Nanobody mutations at the surface of a cellulose binding domain

How do you grip a protein surface where large aromatic rings sit among polar side chains and exposed backbone? The rings need covering, yet any polar group that loses its water needs a new hydrogen-bonding partner. That is the problem posed by our target, a cellulose binding domain-containing protein from Pseudomonadota, at a site built from strands and loops.

Here is the target sequence: SRGAGHNISIRVITDSEWNAGSCKHVQVTNTGSSPSTWSVTLQIKGQIQSLWSANWSQNGDTLTASGLDWNKTLAPNGVTEFGFCTAY

Our binder is a nanobody of 122 residues, which starts as: QWQLVESGGGLVQAGGSLRLSCTASGFTVSTYDMGWYRQTAGNEREWVAFILRSGMINYADSVKGRFTISRDNAKNTVYLQMNSLKPEDTAVYYCAARFQSSRRTGKAKNYWGQGTPVTVSS

Here is the predicted structure of the unmutated complex.
Amino acid sequence: SRGAGHNISIRVITDSEWNAGSCKHVQVTNTGSSPSTWSVTLQIKGQIQSLWSANWSQNGDTLTASGLDWNKTLAPNGVTEFGFCTAY
Amino acid sequence: QWQLVESGGGLVQAGGSLRLSCTASGFTVSTYDMGWYRQTAGNEREWVAFILRSGMINYADSVKGRFTISRDNAKNTVYLQMNSLKPEDTAVYYCAARFQSSRRTGKAKNYWGQGTPVTVSS
């Protein structure tokens, strides 16, 4: 499932994919009218092998990610990103 | 062994400029999120600027428009150009590299340089 805080939207982009895994990044946007911190939940395939630009945890197919001190606060219409690679 | 070596700090008058350098060894700077923090006595280190491995850049509000972070992959070096310096910018500046995690949870871990002091006099 896709879970995001109020006025936070995500776009998942597959950067590469092969038989045994993939690498993707996630654009995180504040669609609201005031500054907001982000936390997102999404469904993924495979086990995280690496993830950058976020704090994260994985439980089964569910990835939860949240911002670091330098990217967690987004101005209105602000965008940040994080990325990860999984093994299937 | 990973090492980060900062240089370029010093004493400068308000309104002046300095360029800090952070040269890495043991790893390639383009494969990690890299950035700068600063610390004043009695306070926690605070982030200043980061360049993500993708090339996306973020600045703290207090330095936007005055500081520029950049990366030279051939020299394995990250720079912080600091213009229009203010006394409030006085701090020890630290280069940081953000570790990736391959566990079920990833905690934020930074590998730190030794720091380069910057003093801005009024």
């Amino acid at each position: 499932s896709r879970g995001a805080g109020h006025n936070i939207s995500i776009r998942v982009i597959t950067d590469s994919e092969w038989n045994a895994g993939s690498c993707k990044h996630v654009q995180v946007t504040n669609t609201g009218s005031s500054p907001s911190t982000w936390s997102v939940t999404l469904q993924i395939k495979g086990q995280i092998q690496s993830l950058w630009s976020a704090n994260w945890s994985q439980n089964g197919d569910t990835l939860t990610a949240s911002g670091l001190d330098w990217n967690k606060t987004l101005a209105p219409n602000g965008v940040t990103e994080f990325g990860f690679c999984t093994a299937y | 062994q990973w090492q980060l070596v900062e240089s370029g700090g010093g004493l400068v008058q308000a309104g002046g400029s300095l360029r800090l350098s952070c040269t890495a060894s043991g790893f390639t700077v383009s494969t990690y999120d890299m950035g700068w923090y600063r610390q004043t006595a009695g306070n926690e280190r605070e982030w200043v600027a980061f360049i993500l491995r993708s090339g996306m850049i973020n600045y703290a509000d207090s330095v936007k428009g005055r500081f520029t972070i950049s990366r030279d992959n051939a020299k394995n070096t990250v720079y912080l150009q600091m213009n229009s310096l203010k006394p409030e910018d006085t701090a020890v500046y630290y280069c940081a590299a953000r570790f990736q995690s391959s566990r079920r949870t990833g905690k934020a871990k930074n590998y730190w340089g030794q720091g380069t002091p910057v003093t801005v006099s009024s």

Numbering runs sequentially along each chain and follows no antibody scheme. Every effect I describe rests on a computed assessment of a predicted interface, so neither structures nor outcomes are measured.

Let's get our bearings. The binder's Asp33, Trp47, Phe50, Leu52 and Asn58 gather around Trp70, in a loop of the target, while CDR3, the third binding loop, makes backbone hydrogen bonds with the target's Trp56 and Gln58. I always label target residues as such, and every mutation is in the binder. Each mutant is built on the running best, initially the starting design, and only an improvement is carried forward.

With serine 102 to alanine, predicted binding holds about steady. Ser102, in CDR3, only grazes the target's Ile48 and Gln49. Alanine settles against that glutamine, and elsewhere Met56 picks up the target's Val79. The hydroxyl seems dispensable, but the new contacts bring no clear benefit, so serine stays.

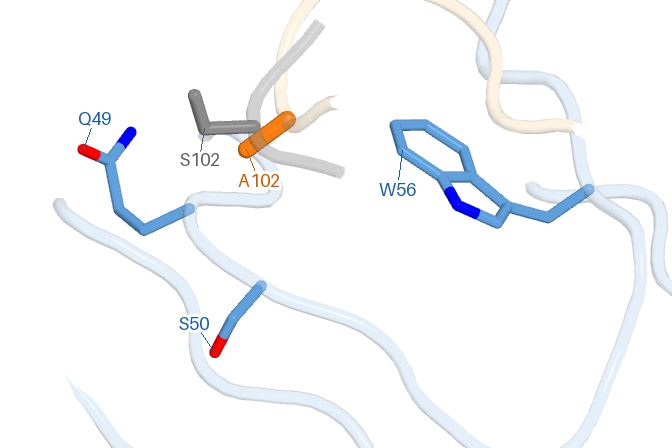
Serine 102 to alanine, with the old side chain in gray, the new one in orange, and the target's Gln49, Ser50 and Trp56 in blue. These views use one predicted model apiece and draw its polar contacts as dashes; a bond that most other predictions lack is treated as absent in the text.

Phenylalanine 50 to arginine, set against the running best, gives weaker predicted binding. Phe50, in CDR2, lies against the target's Trp70, whereas the arginine mutant cannot be placed reliably. Arginine can stack on tryptophan in principle, but a flexible, charged chain is apparently a poor substitute for this ring.

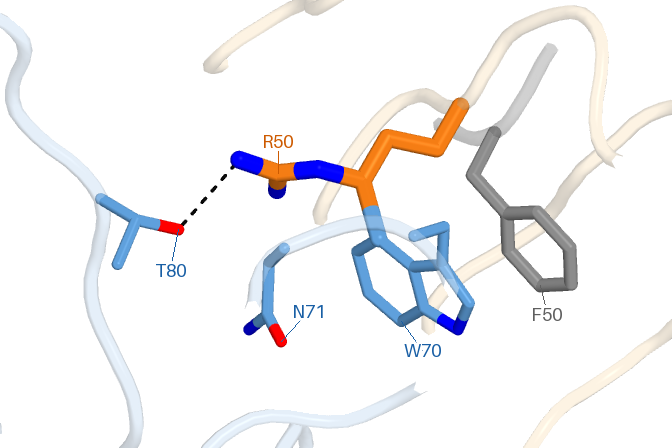
Phenylalanine 50 to arginine, beside the target's Trp70, Asn71 and Thr80.

Now take aspartate 33 to methionine, threonine 105 to tyrosine and alanine 108 to glutamine. The predicted outcome is a loss of affinity. Beforehand, Asp33 in CDR1 hydrogen bonds to the target's Ser53, Thr105 rests on the target's Ser57, and the backbone of Ala108 bonds to the target's Asn55. Afterward, the pose is uncertain. Methionine cannot reproduce a carboxylate's hydrogen bonding, but the bulkier CDR3 residues could also be responsible.

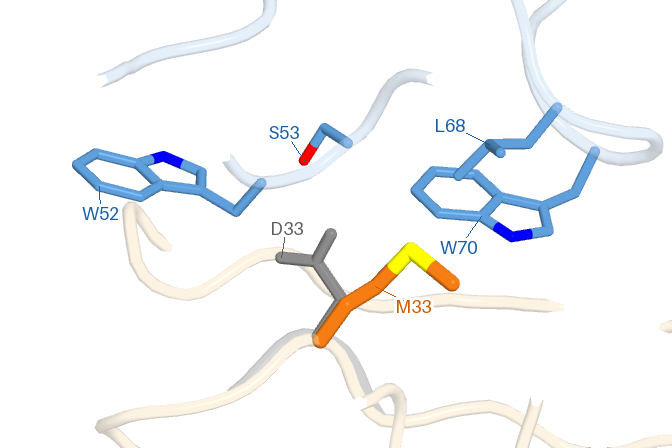
Aspartate 33 to methionine, laid onto the earlier design's pose, with the target's Trp52, Ser53, Leu68 and Trp70.

Combining serine 54 to asparagine, glutamine 100 to tyrosine and arginine 103 to aspartate is expected to make the binder inferior to the running best. Ser54 hydrogen bonds to the target's Glu81, Gln100 skims the target's Leu51 and Trp52, and Arg103 just reaches the target's Trp56. No dependable complex emerges for the mutant, and we cannot separate added bulk from reversed charge.

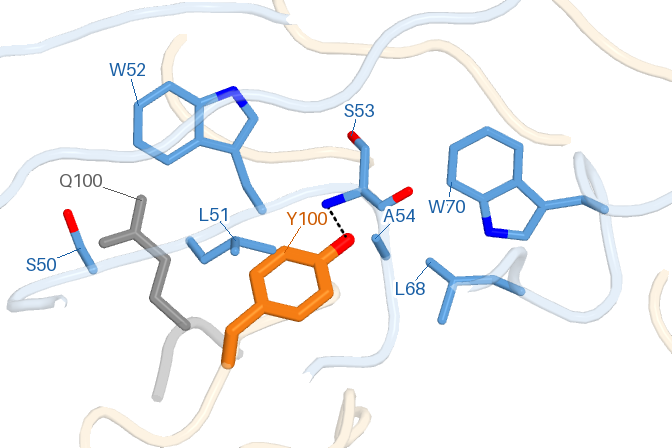
Glutamine 100 to tyrosine, among target residues including Leu51, Trp52 and Trp70.

Following serine 54 to glycine, arginine 103 to serine and arginine 104 to asparagine, computed affinity increases greatly. Gly54 gives up the hydrogen bond to the target's Glu81, Ser103 makes only glancing contacts, and Asn104 keeps the backbone pairing with the target's Gln58. The gains appear elsewhere. Arg98 now hydrogen bonds to the target's Asn55 and Ala54 backbone, and framework Tyr37 meets the target's Trp70 as Leu52 leaves it. Perhaps smaller side chains let the binder seat itself better, though no single mutation can take the credit. All three enter the running best.

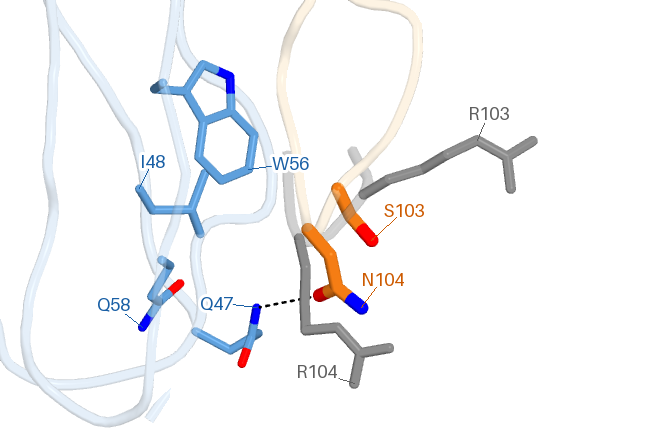
Arginine 104 to asparagine and arginine 103 to serine, with the target's Gln47, Ile48, Trp56 and Gln58.

With glycine 54 to asparagine, modelled binding weakens sharply. Gly54 merely brushes the target's Glu81, yet with asparagine there is no trustworthy pose. Glycine fits tight spaces and allows backbone angles that other residues resist, and either property might matter in CDR2.

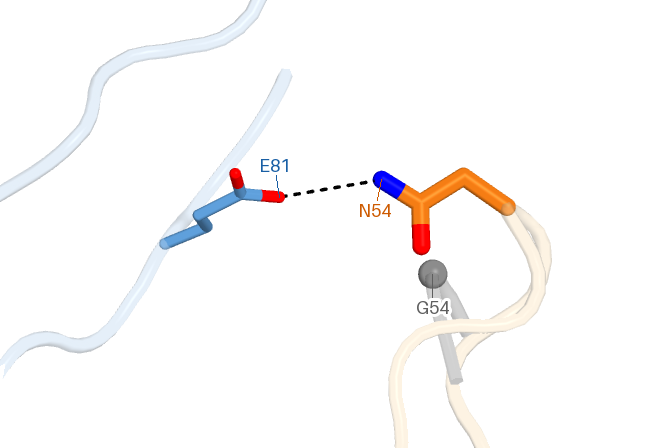
Glycine 54 to asparagine, near the target's Glu81.

Glycine 54 to aspartate, compared with the running best, is predicted to bind far more weakly. Again the binder's placement is unresolved. A carboxylate near the target's Glu81 could be repelled, but neutral asparagine also fares badly, so size or backbone shape is the simpler explanation.

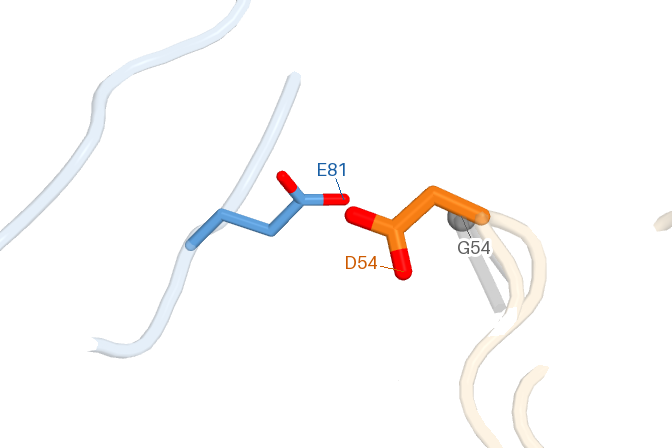
Glycine 54 to aspartate, superimposed on the earlier design's pose, with the target's Glu81.

For arginine 98 to leucine, glutamine 100 to lysine and serine 103 to methionine, the prediction is a large loss of affinity. Leu98 still touches the target's Leu68, but loses arginine's hydrogen bonds and its contact with the target's Trp70. Lys100 drops glutamine's bond to the target's Leu51 backbone, and position 103 remains peripheral. Tyr37 also leaves the target's Trp70, and new packing by Leu52 and Ala108 does not compensate. The lost polar contacts are a plausible cause.

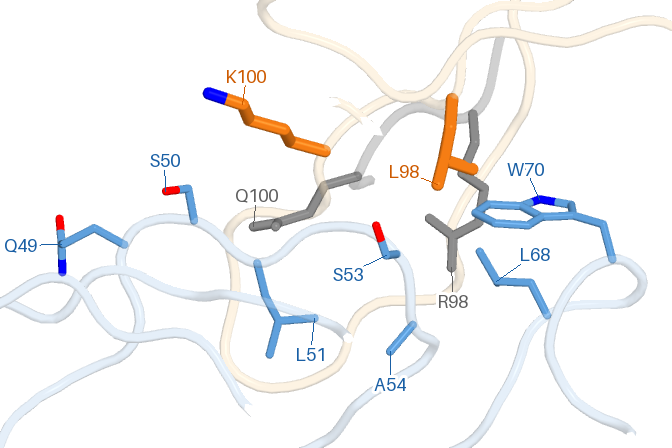
Arginine 98 to leucine and glutamine 100 to lysine, with target residues including Leu51, Ala54, Leu68 and Trp70.

Leucine 52 to phenylalanine is expected to leave the binder far inferior to the running best. Leu52 at this stage rests against the target's Ser53, and the mutant has no convincing arrangement on the target. Both side chains are hydrophobic, which suggests that the trouble is the ring's size or shape.

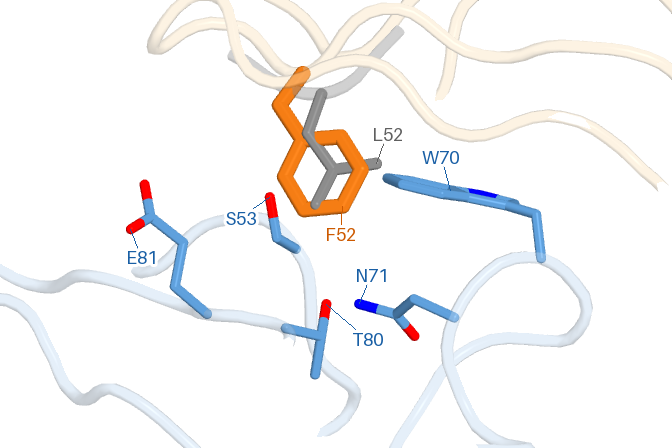
Leucine 52 to phenylalanine, with target residues including Ser53, Trp70 and Glu81.

After leucine 52 to tyrosine, arginine 53 to methionine and arginine 98 to methionine, predicted affinity decreases steeply. Tyr52 trades the target's Ser53 for its Trp70, Asn71 and Glu81, and hydrogen bonds to its Thr80. Met53 stays on the target's Trp52, as arginine does. Met98 keeps the packing against the target's Leu68 and Trp70 but loses the hydrogen bonds. Notice that one residue can gain contacts while the design as a whole suffers, and that any of these mutations could contribute.

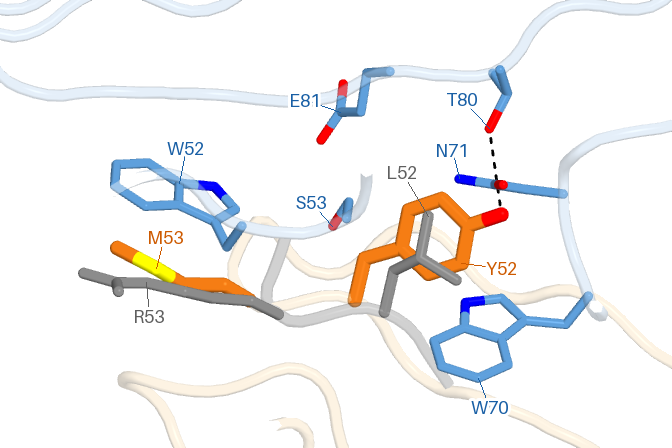
Leucine 52 to tyrosine and arginine 53 to methionine, with target residues including Trp52, Ser53, Trp70 and Thr80.

According to the prediction, the arginine 53 to tyrosine mutant binds far worse than the running best. Arg53 lies against the target's Trp52, and with tyrosine the complex is too uncertain to read. A long, flexible side chain may suit this tryptophan, possibly helped by the attraction between a cation and an aromatic face.

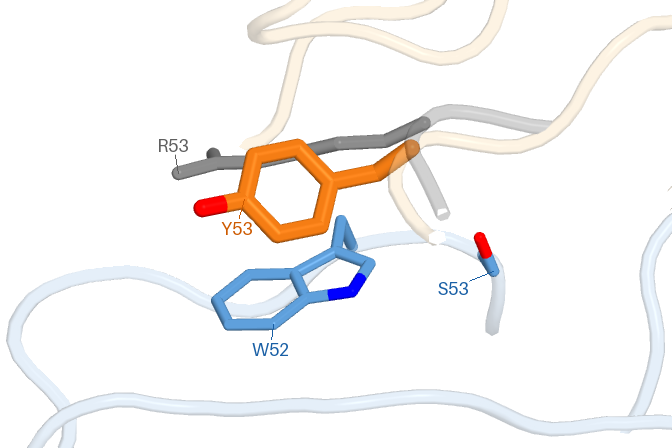
Arginine 53 to tyrosine, beside the target's Trp52 and Ser53.

With aspartate 33 to glutamate, glutamine 100 to serine and serine 103 to arginine, computed binding weakens greatly. In the running best, Asp33 hydrogen bonds to the target's Ser53 and Trp70, Gln100 bonds to the target's Leu51 backbone, and Ser103 sits at the fringe. The mutant yields no reliable pose. Keeping the charge at position 33 is evidently not enough in this combination.

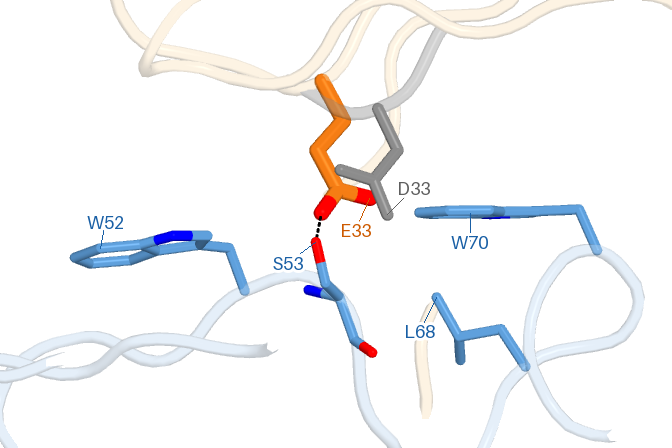
Aspartate 33 to glutamate, with the target's Trp52, Ser53, Leu68 and Trp70.

Set methionine 56 to glycine, arginine 98 to glutamate and glutamine 100 to threonine against the running best, and predicted binding is much weaker. Gly56 abandons methionine's contacts with the target's Thr80 and Glu81. Glu98 hydrogen bonds to the target's Trp70 in place of its Ala54 and Asn55, while Thr100 keeps the bond to the target's Leu51 and adds one to its Trp56. Again Tyr37 loses packing as Leu52 and Ala108 gain some. The missing methionine, the charge reversal or both probably outweigh the gains.

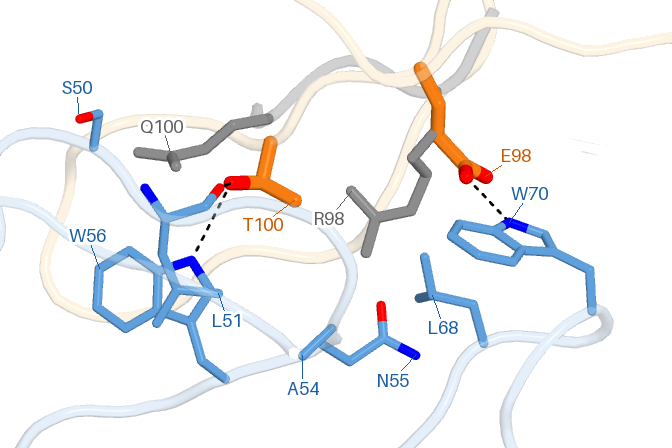
Arginine 98 to glutamate and glutamine 100 to threonine, with target residues including Leu51, Asn55, Trp56 and Trp70.

Consider alanine 108 to threonine. The predicted outcome is a gain of affinity. Ala108 by now hardly reaches the target's Asn55, and threonine has no consistent partner on the target. Elsewhere, Asn104 gains a hydrogen bond to the target's Gln58 backbone, and Arg98 loses its bond to the target's Ala54. These contacts don't explain the result, although a branched side chain might steady CDR3. Thr108 joins the running best.

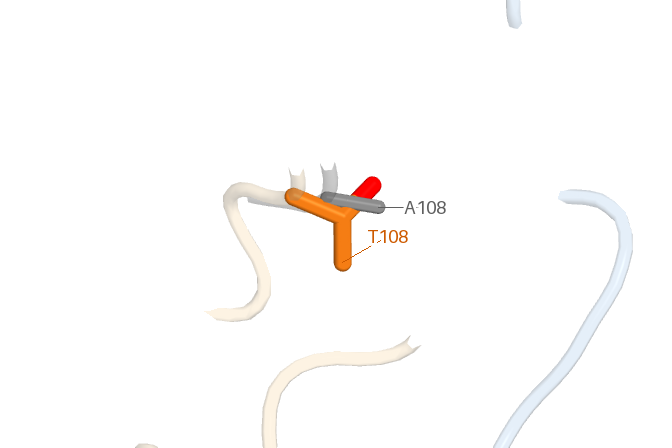
Alanine 108 to threonine, with no target residue near enough to be drawn.

Aspartate 33 to glutamine is predicted to make the binder far inferior to the running best. Aspartate hydrogen bonds to the target's Ser53 and Trp70 and nestles against both, while glutamine leaves the pose in doubt. Here position 33 changes alone, so we have firmer grounds to infer that a short carboxylate suits this spot between target loops.

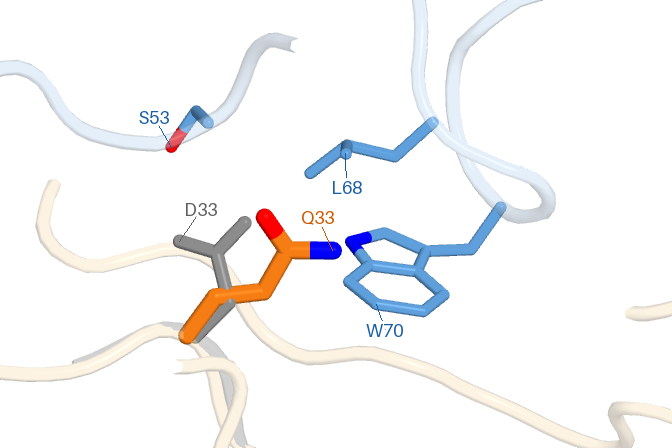
Aspartate 33 to glutamine, placed on the earlier design's pose, with the target's Ser53, Leu68 and Trp70.

Following asparagine 110 to phenylalanine, modelled affinity is roughly maintained. The new CDR3 ring leans on the target's Trp70, which asparagine only grazes. Arg98 regains its bond to the target's Ala54 and Gln100 engages the target's Trp56, but Trp47 and Asn104 lose bonds to the target's backbone at Asp69 and Gln58, respectively. The changes seem to cancel, and we keep asparagine.

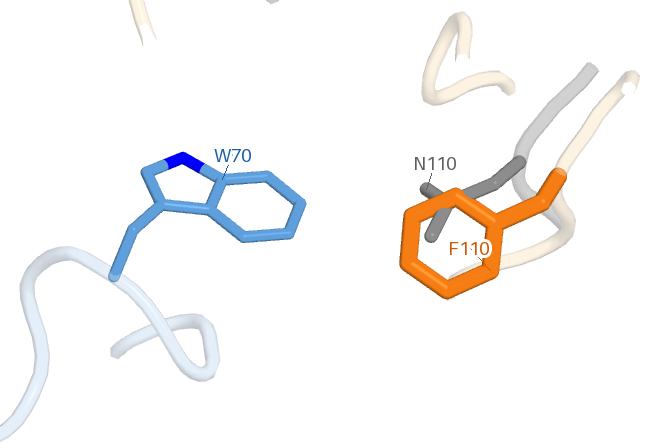
Asparagine 110 to phenylalanine, beside the target's Trp70.

By the prediction, the asparagine 58 to serine mutant binds better than the running best. Asn58, in CDR2, touches the target's Trp70 but no longer bonds to its backbone as in the starting design. Serine does both, perhaps because its shorter side chain fits the gap. Gln100 also gains packing and a hydrogen bond with the target's Trp56, although Asp33 lets go of the target's Trp70 and Tyr37 loses its bond to the target's Asp69. We carry Ser58 forward.

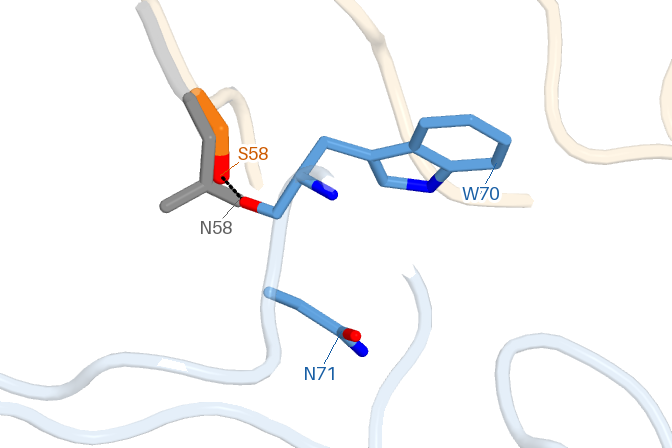
Asparagine 58 to serine, with the target's Trp70 and Asn71.

With aspartate 33 to glutamate, phenylalanine 50 to glycine and serine 58 to aspartate, predicted binding weakens severely. Asp33 holds the target's Ser53, Phe50 and Ser58 hold its Trp70, and without them no credible pose emerges. Lengthening the acid, removing the ring and putting a charge beside the target's backbone could each do harm.

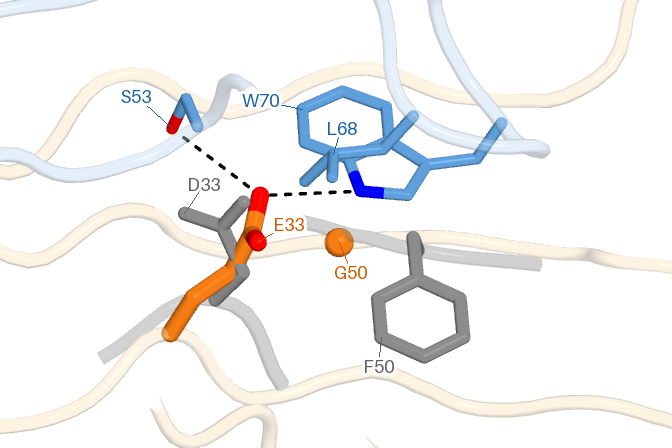
Aspartate 33 to glutamate and phenylalanine 50 to glycine, with the target's Ser53, Leu68 and Trp70.

The best design overall therefore carries serine 54 to glycine, asparagine 58 to serine, arginine 103 to serine, arginine 104 to asparagine and alanine 108 to threonine. It is predicted to bind far better than the start, and its interface is modelled with confidence.

Here is its sequence: QWQLVESGGGLVQAGGSLRLSCTASGFTVSTYDMGWYRQTAGNEREWVAFILRGGMISYADSVKGRFTISRDNAKNTVYLQMNSLKPEDTAVYYCAARFQSSSNTGKTKNYWGQGTPVTVSS

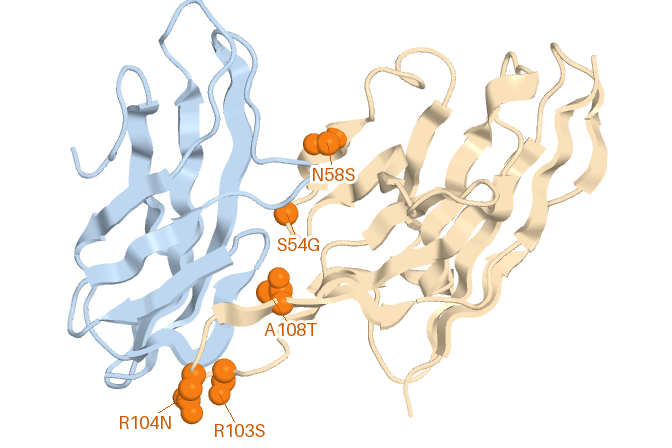
The whole final complex, with the target in pale blue, the binder in pale orange, and side chains that differ from the start as orange spheres.

So what does this target want? The predictions favor surrounding its Trp70 with the binder's aromatic Tyr37, Trp47 and Phe50, together with Arg98 and a small hydrogen-bonding serine at 58. They favor aspartate at 33 and leucine at 52 against the target's Ser53, arginine at 53 against its Trp52, and glycine at 54 near its Glu81. Threonine is preferred at 108, and in the final complex it hydrogen bonds to the target's Asn55. Met56 covers the target's strand from Val79 to Glu81, and Gln100 bonds to the target's Trp56, although the case for these two, as for Arg98 and the smaller polar residues at 103 and 104, rests on combined mutations.

The predictions argue against putting rings at binder positions 52 or 53, replacing the ring at 50, adding asparagine or aspartate at 54, or lengthening the side chain at 33. Above all, they favor side chains that fit the space available, since extra contacts alone do not reliably improve predicted binding.